Biochemist: A phenylalanine ring sits among charged residues and leucines on the helices of this target, a tetratricopeptide repeat protein from Cryobacterium.

The target sequence is: MHEWTRLAAYARQHRGKVYFDQGNFDGALADFTAAVFLREKDGADADELDSSLLAVAVVESHIAARGLPA

The binder is a nanobody, starting as: EVQLLESGGGEVQPGGSLRLSCAASGFTGTIFYMSWYRQAPGKQREWVSTILDSGWTSYAESVKGRFTISRDNAKNTLYLQMSSLRAEDTAVYYCATKIIYTDPGGELKVKRYWGQGTLVTVKP

This is the structural model for those sequences.
Amino acid sequence: MHEWTRLAAYARQHRGKVYFDQGNFDGALADFTAAVFLREKDGADADELDSSLLAVAVVESHIAARGLPA
Amino acid sequence: EVQLLESGGGEVQPGGSLRLSCAASGFTGTIFYMSWYRQAPGKQREWVSTILDSGWTSYAESVKGRFTISRDNAKNTLYLQMSSLRAEDTAVYYCATKIIYTDPGGELKVKRYWGQGTLVTVKP
Repeated sequence: MHEWTRLAAYARQHRGKVYFDQGNFDGALADFTAAVFLREKDGADADELDSSLLAVAVVESHIAARGLPA
Repeated sequence: EVQLLESGGGEVQPGGSLRLSCAASGFTGTIFYMSWYRQAPGKQREWVSTILDSGWTSYAESVKGRFTISRDNAKNTLYLQMSSLRAEDTAVYYCATKIIYTDPGGELKVKRYWGQGTLVTVKP
């Protein structure tokens, strides 16, 4: 069971990066958030979990910047 | 120094309810990630639930439908509403946070903090 969860987390992390590079920050946020939760359920290494968490934080900063006047 | 203080533990009958609180203090910036873990005697600490600053939540399968995590950003307080409690929920419950900060070199870093725990006992 944990092997499928680990693969799903990996896939979500990488698709999230693709969405982020495309400027689809809402899609990136969803994928990185899913990666955080999947890595928690899997008991992933702290480095992997933190990587997903940092990705969420970066995407959220880009989303917050969308609301600022140009 | 960041401090986490859990409260709300105690004894409860099976089927009962408790609300745990975790008050965070001594930090600068936004607490990005807050979670509950628990540890029963003789067992490894297990993840229970997580809430992100965005409001996203997730739960371990063993507690879905019975526990609700929430946070009050104005008070920097995390909650765990526990309902339909069972004997297997008996454990010390720990609050954990992760804070994201920028080091002097401009790199984003994560630091994790744990509370000291609050005991929940569900009577047999």

How are its variants judged?

Structural biologist: A model assesses each interface, so structures and outcomes alike are computed, not measured. Each step is compared with the parent sequence, the best design so far. Numbering runs sequentially along each chain, without an antibody scheme.

Biochemist: What does F32→A in CDR1 do?

Structural biologist: It is predicted to impair binding. The binder's F32 lies against the target's L53, V56, A57 and E60, and alanine presumably gives up much of that packing. The variant has no reliable pose to confirm this.

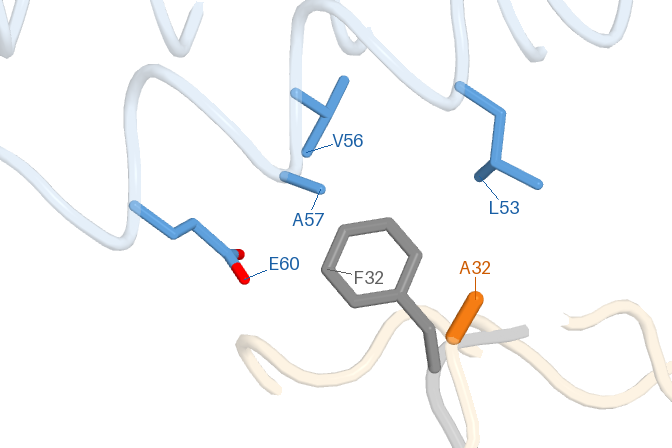
F32→A is overlaid on the parent's pose, with the old side chain gray, the new one orange and target L53, V56, A57 and E60 blue. The close-ups each come from a single predicted structure, whose polar contacts are dashed; the discussion ignores those that don't recur across predictions.

Biochemist: And V110→F in CDR3?

Structural biologist: Predicted binding is reduced. Valine rests on the target's D50 and L54. A ring may be too bulky there, though its placement is uncertain.

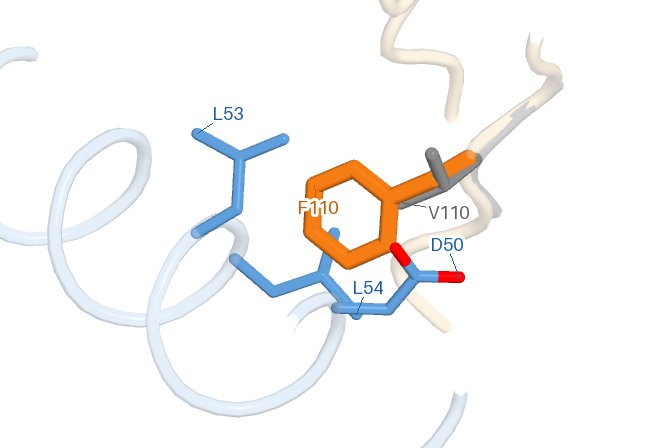
V110→F is overlaid on the parent's pose beside target D50, L53 and L54.

Biochemist: What about K98→S in the same loop?

Structural biologist: That swap is predicted to destabilize the complex. Lysine forms a salt bridge with the target's D50 and leans on its L53. The new pose is unresolved, but serine has neither the charge nor the reach of lysine.

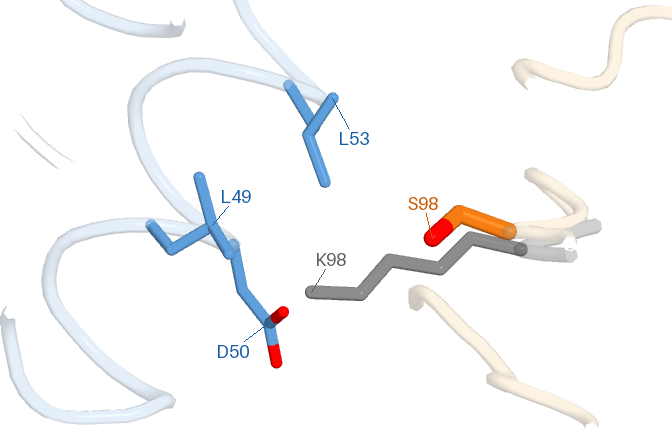
K98→S is shown with target L49, D50 and L53.

Biochemist: And a hydrophobic residue there, K98→V?

Structural biologist: It too is predicted to impair binding, again without a dependable pose. Neither replacement can pair with the target's D50, which suggests that the long, positive side chain matters.

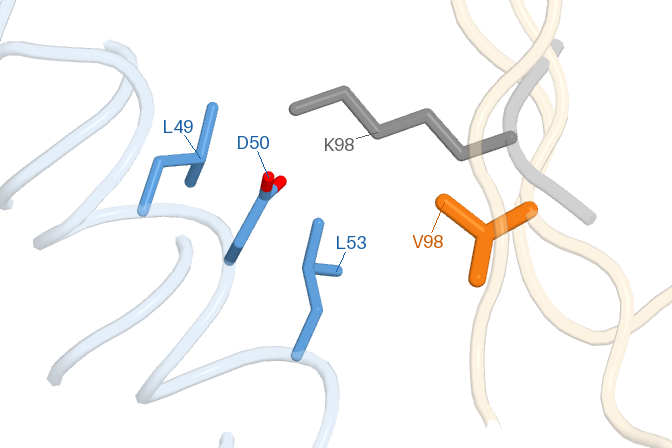
K98→V is shown with target L49, D50 and L53.

Biochemist: What happens with Y33→L in CDR1?

Structural biologist: Predicted binding is improved, and this becomes the parent sequence. Leucine keeps tyrosine's packing against the target's E40 and L53 but loses its hydrogen bond to E40. The binder's T50 also loses its bond to E40, while its S35 and Y37 gain bonds to that glutamate. Binder K98 now touches target L49, and binder K64 is no longer near the like charge of target K41. The smaller residue may let the surfaces settle together differently.

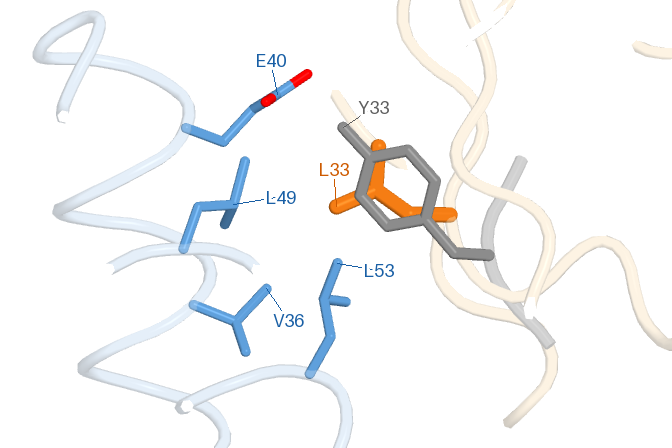
Y33→L appears among target V36, E40, L49 and L53.

Biochemist: On that parent, what does S35→H do?

Structural biologist: It is predicted to destabilize the complex severely. This CDR1 serine hydrogen-bonds to the target's E40. Histidine probably crowds the glutamate, although the variant cannot be placed with confidence.

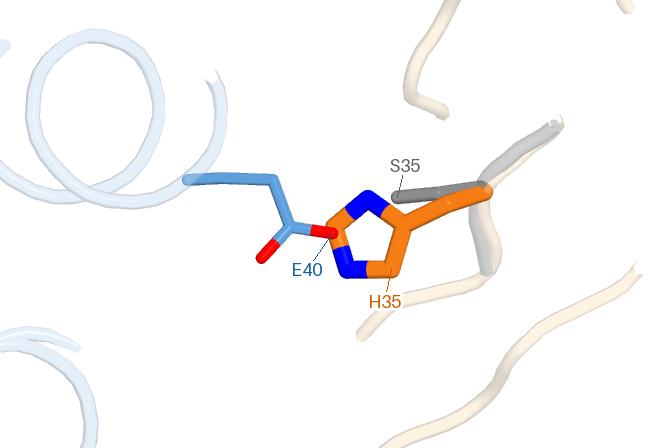
S35→H is overlaid on the parent's pose beside target E40.

Biochemist: How about T57→V in CDR2?

Structural biologist: Predicted binding is essentially unchanged, so threonine stays. Either residue only grazes the target's F37.

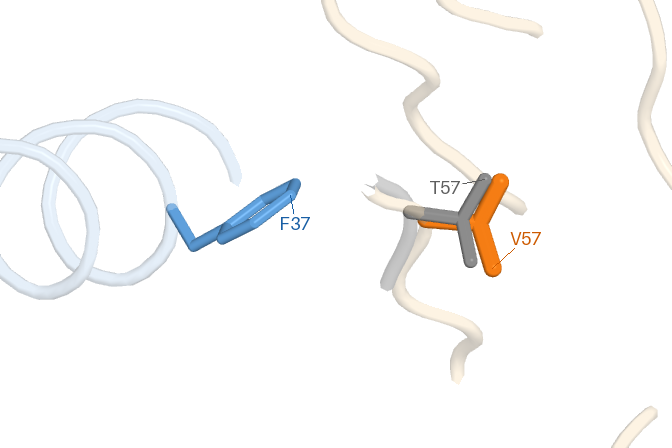
T57→V is shown with target F37.

Biochemist: And T50→K, also in CDR2?

Structural biologist: Predicted binding is greatly reduced. Threonine sits against the target's F37 and E40. No trustworthy pose emerges for lysine, but burying its charge may cost more than pairing with the glutamate could repay.

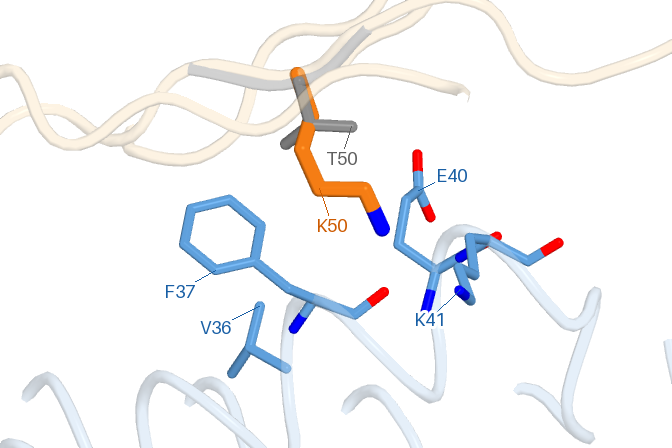
T50→K is overlaid on the parent's pose among target V36, F37, E40 and K41.

Biochemist: What does S35→D give?

Structural biologist: It is predicted to impair binding sharply. The geometry is uncertain, but aspartate would replace a hydrogen-bond donor to the target's E40 with a repelling charge. Together with histidine, it suggests that this spot suits a small, neutral donor.

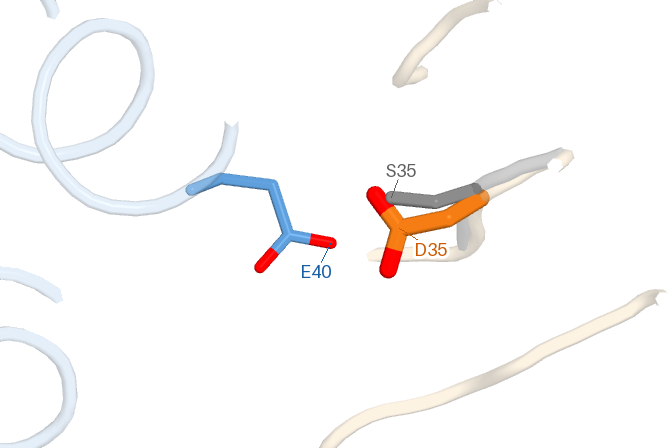
S35→D is overlaid on the parent's pose beside target E40.

Biochemist: What about S58→F in CDR2?

Structural biologist: This step is predicted to destabilize the complex. Both residues contact the target's F37. With phenylalanine, the binder's W47 reaches F37 as well, but its T50, L52 and W56 all lose touch with it. The added ring seems to displace existing packing.

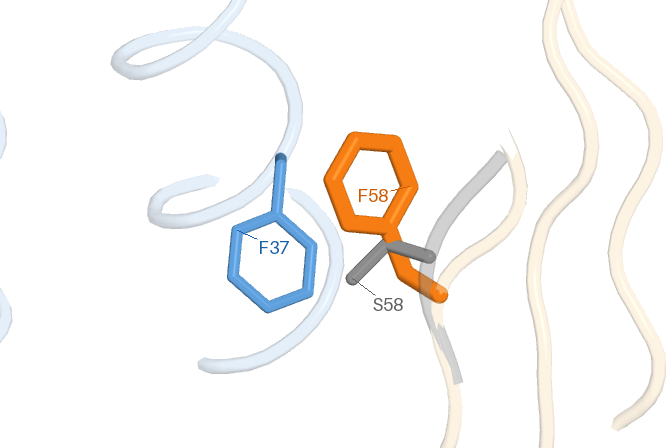
S58→F appears next to target F37.

Biochemist: And R112→H in CDR3?

Structural biologist: Predicted binding is reduced. Arginine makes a salt bridge with the target's E40, whereas histidine hydrogen-bonds to the target's D50. The binder's K98 switches its salt bridge from D50 to E40, so a single lysine apparently cannot serve both acids.

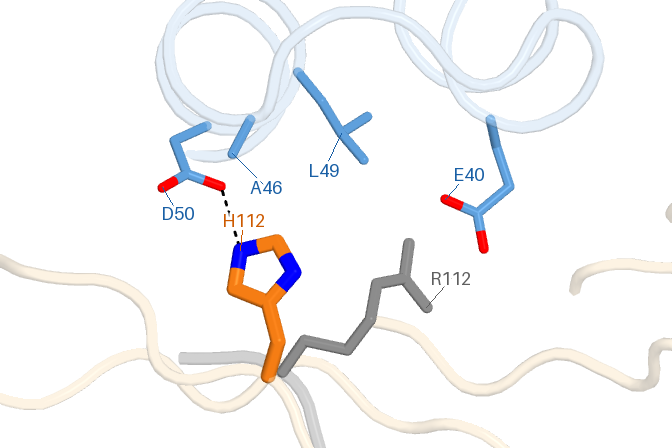
R112→H is shown with target E40, A46, L49 and D50.

Biochemist: What does F32→A do on the current parent?

Structural biologist: It is predicted to improve binding greatly, and it is carried forward. Phenylalanine covers the target's L53, V56, A57 and E60, while alanine merely brushes L53, so the contacts do not explain the gain. The only sequence difference from the first step is leucine at binder position 33. A swap's effect can thus reverse when its neighbour changes.

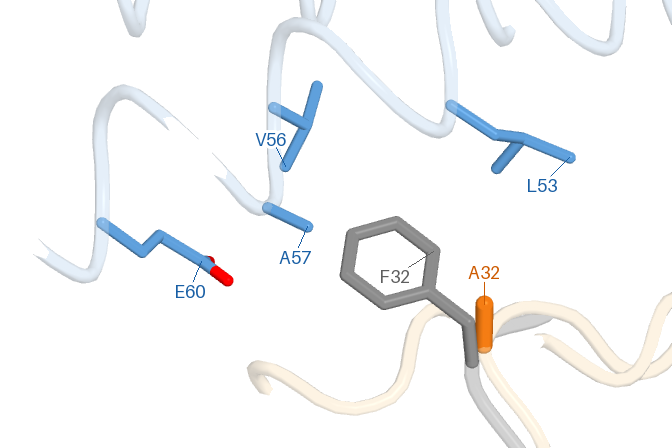
F32→A is shown with target L53, V56, A57 and E60.

Biochemist: With alanine in place, how does L33→V fare?

Structural biologist: Predicted binding is much reduced. Valine still touches the target's E40 and L53, but the binder's D53 now lies near the target's E60, acid beside acid. The shorter, beta-branched side chain may fill the space poorly and shift the binder.

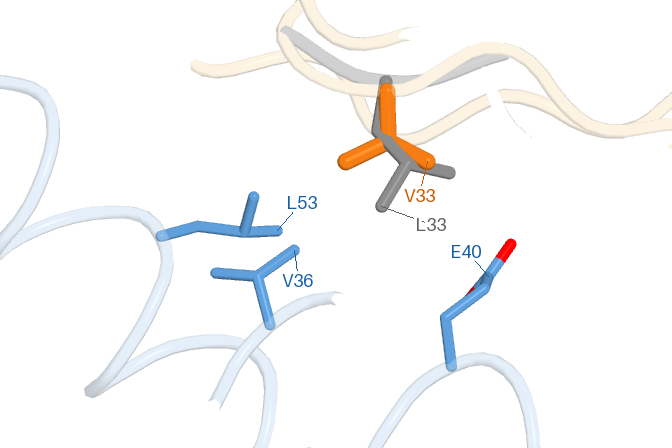
L33→V appears among target V36, E40 and L53.

Biochemist: And L108→V in CDR3?

Structural biologist: Predicted binding stays about level, and leucine is kept. Its packing on the target's L54 dwindles to a glancing touch with valine, so that contact seems to contribute little.

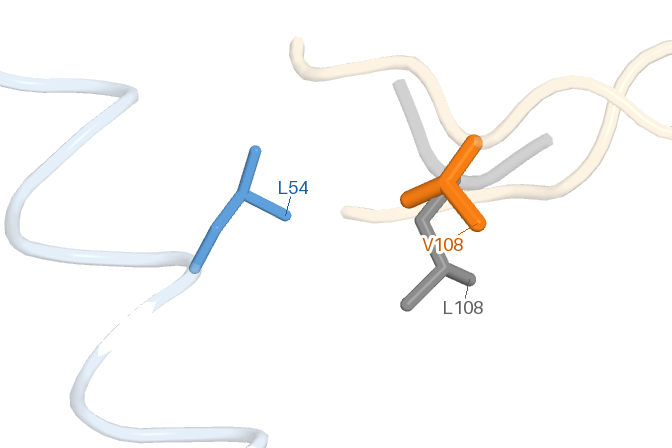
L108→V is shown with target L54.

Biochemist: What about V110→Y?

Structural biologist: The swap is predicted to impair binding. Tyrosine keeps contact with the target's D50 but trades L54 for L53, and the binder's I100 and L108 also come off L54. As with phenylalanine, bulk is the likely problem.

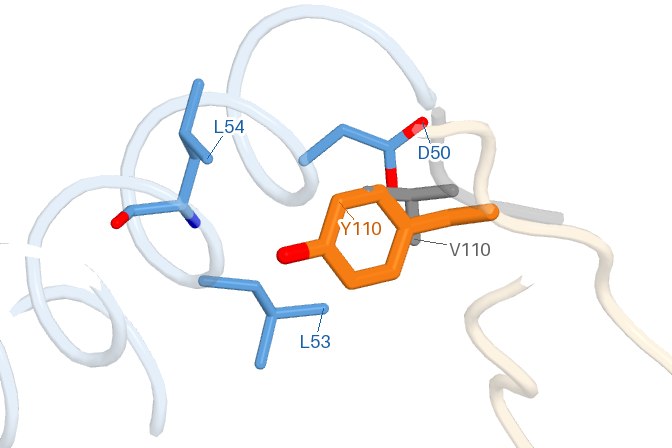
V110→Y appears beside target D50, L53 and L54.

Biochemist: How does T50→V compare?

Structural biologist: It is predicted to destabilize the complex strongly. Valine is nearly threonine's shape and still meets the target's F37 and E40. The binder's W47 gains contact with E40, while its Y37 loses a hydrogen bond to the E40 backbone. That loss may contribute, but hardly explains so large an effect.

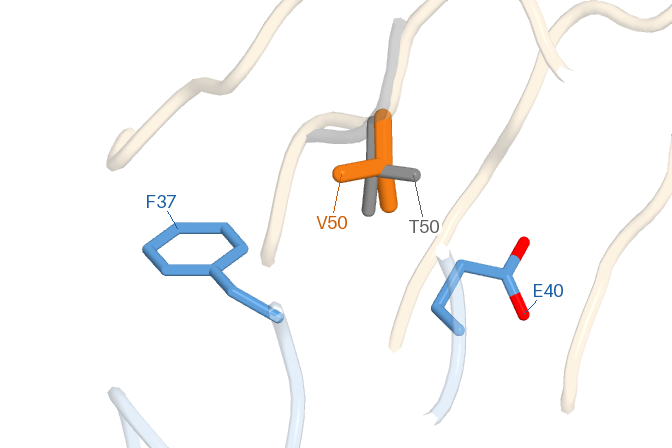
T50→V is shown with target F37 and E40.

Biochemist: And T50→M?

Structural biologist: Methionine is predicted to stabilize the complex, and it enters the parent sequence. It too lies against the target's F37 and E40, and the binder's W47 takes over from its L52 in touching F37. A flexible, uncharged chain may mould to this surface in a way that branched threonine and valine, or charged lysine, cannot.

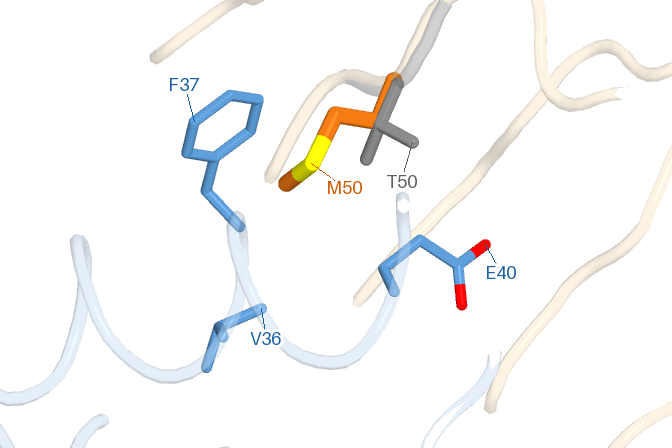
T50→M appears among target V36, F37 and E40.

Biochemist: What does L108→V do in this background?

Structural biologist: Predicted binding is again about the same, and leucine remains. Valine only skims the target's L54, and the binder's Y37 loses its bond to the target's E40 backbone, so that bond alone seems not to be decisive.

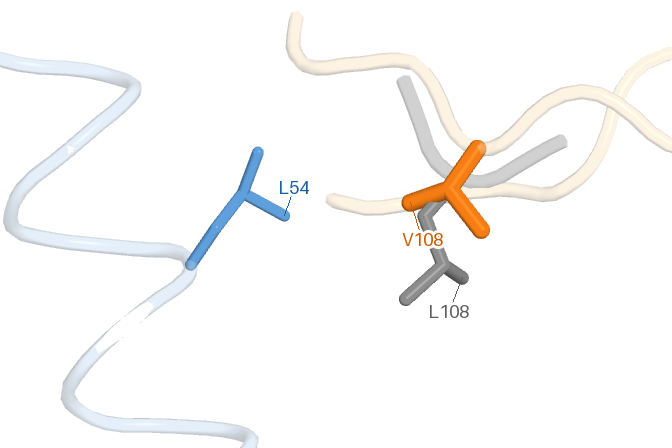
L108→V appears beside target L54.

Biochemist: Which design ranks highest overall?

Structural biologist: The one carrying F32→A, Y33→L and T50→M. Its predicted binding is far better than that of the start, and its interface is modelled with confidence.

Its sequence is: EVQLLESGGGEVQPGGSLRLSCAASGFTGTIALMSWYRQAPGKQREWVSMILDSGWTSYAESVKGRFTISRDNAKNTLYLQMSSLRAEDTAVYYCATKIIYTDPGGELKVKRYWGQGTLVTVKP

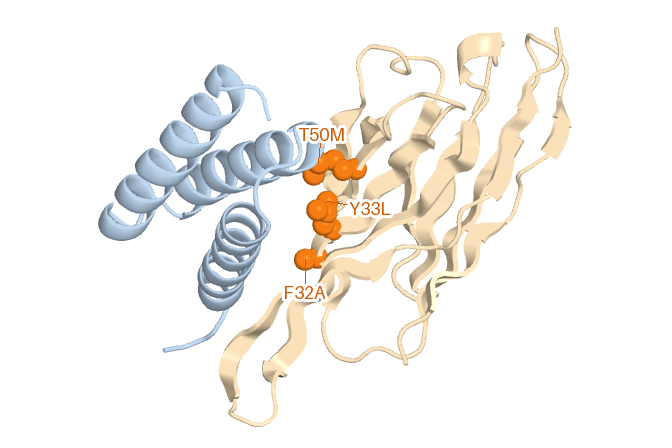
The whole final complex has the target in pale blue, the binder in pale orange and the side chains that differ from the start as orange spheres.

Biochemist: So what does this target want from a binder?

Structural biologist: The predictions favor surrounding the target's E40 with polar partners: a small hydroxyl at binder S35, hydrogen bonds from framework Y37 and a positive charge at R112. They also favor a separate long cation, K98, for the target's D50.

Around those sit fitted hydrophobic residues. Leucine at binder position 33 spans the target's E40 and L53, and alanine is preferred at 32 once that leucine is present. The binder's M50 meets the target's F37 alongside its own W47, W56 and small S58. A compact V110 joins I100 against the target's L54. Binder Y37, W47, W56 and I100 are never swapped, so their roles rest on modelled contacts alone, while positions 57 and 108 tolerate valine.

On the binder, the predictions disfavor aromatic rings at 58 and 110, histidine or aspartate at 35, valine at 33 or 50, lysine at 50, and giving up the positive charge at 98 or 112.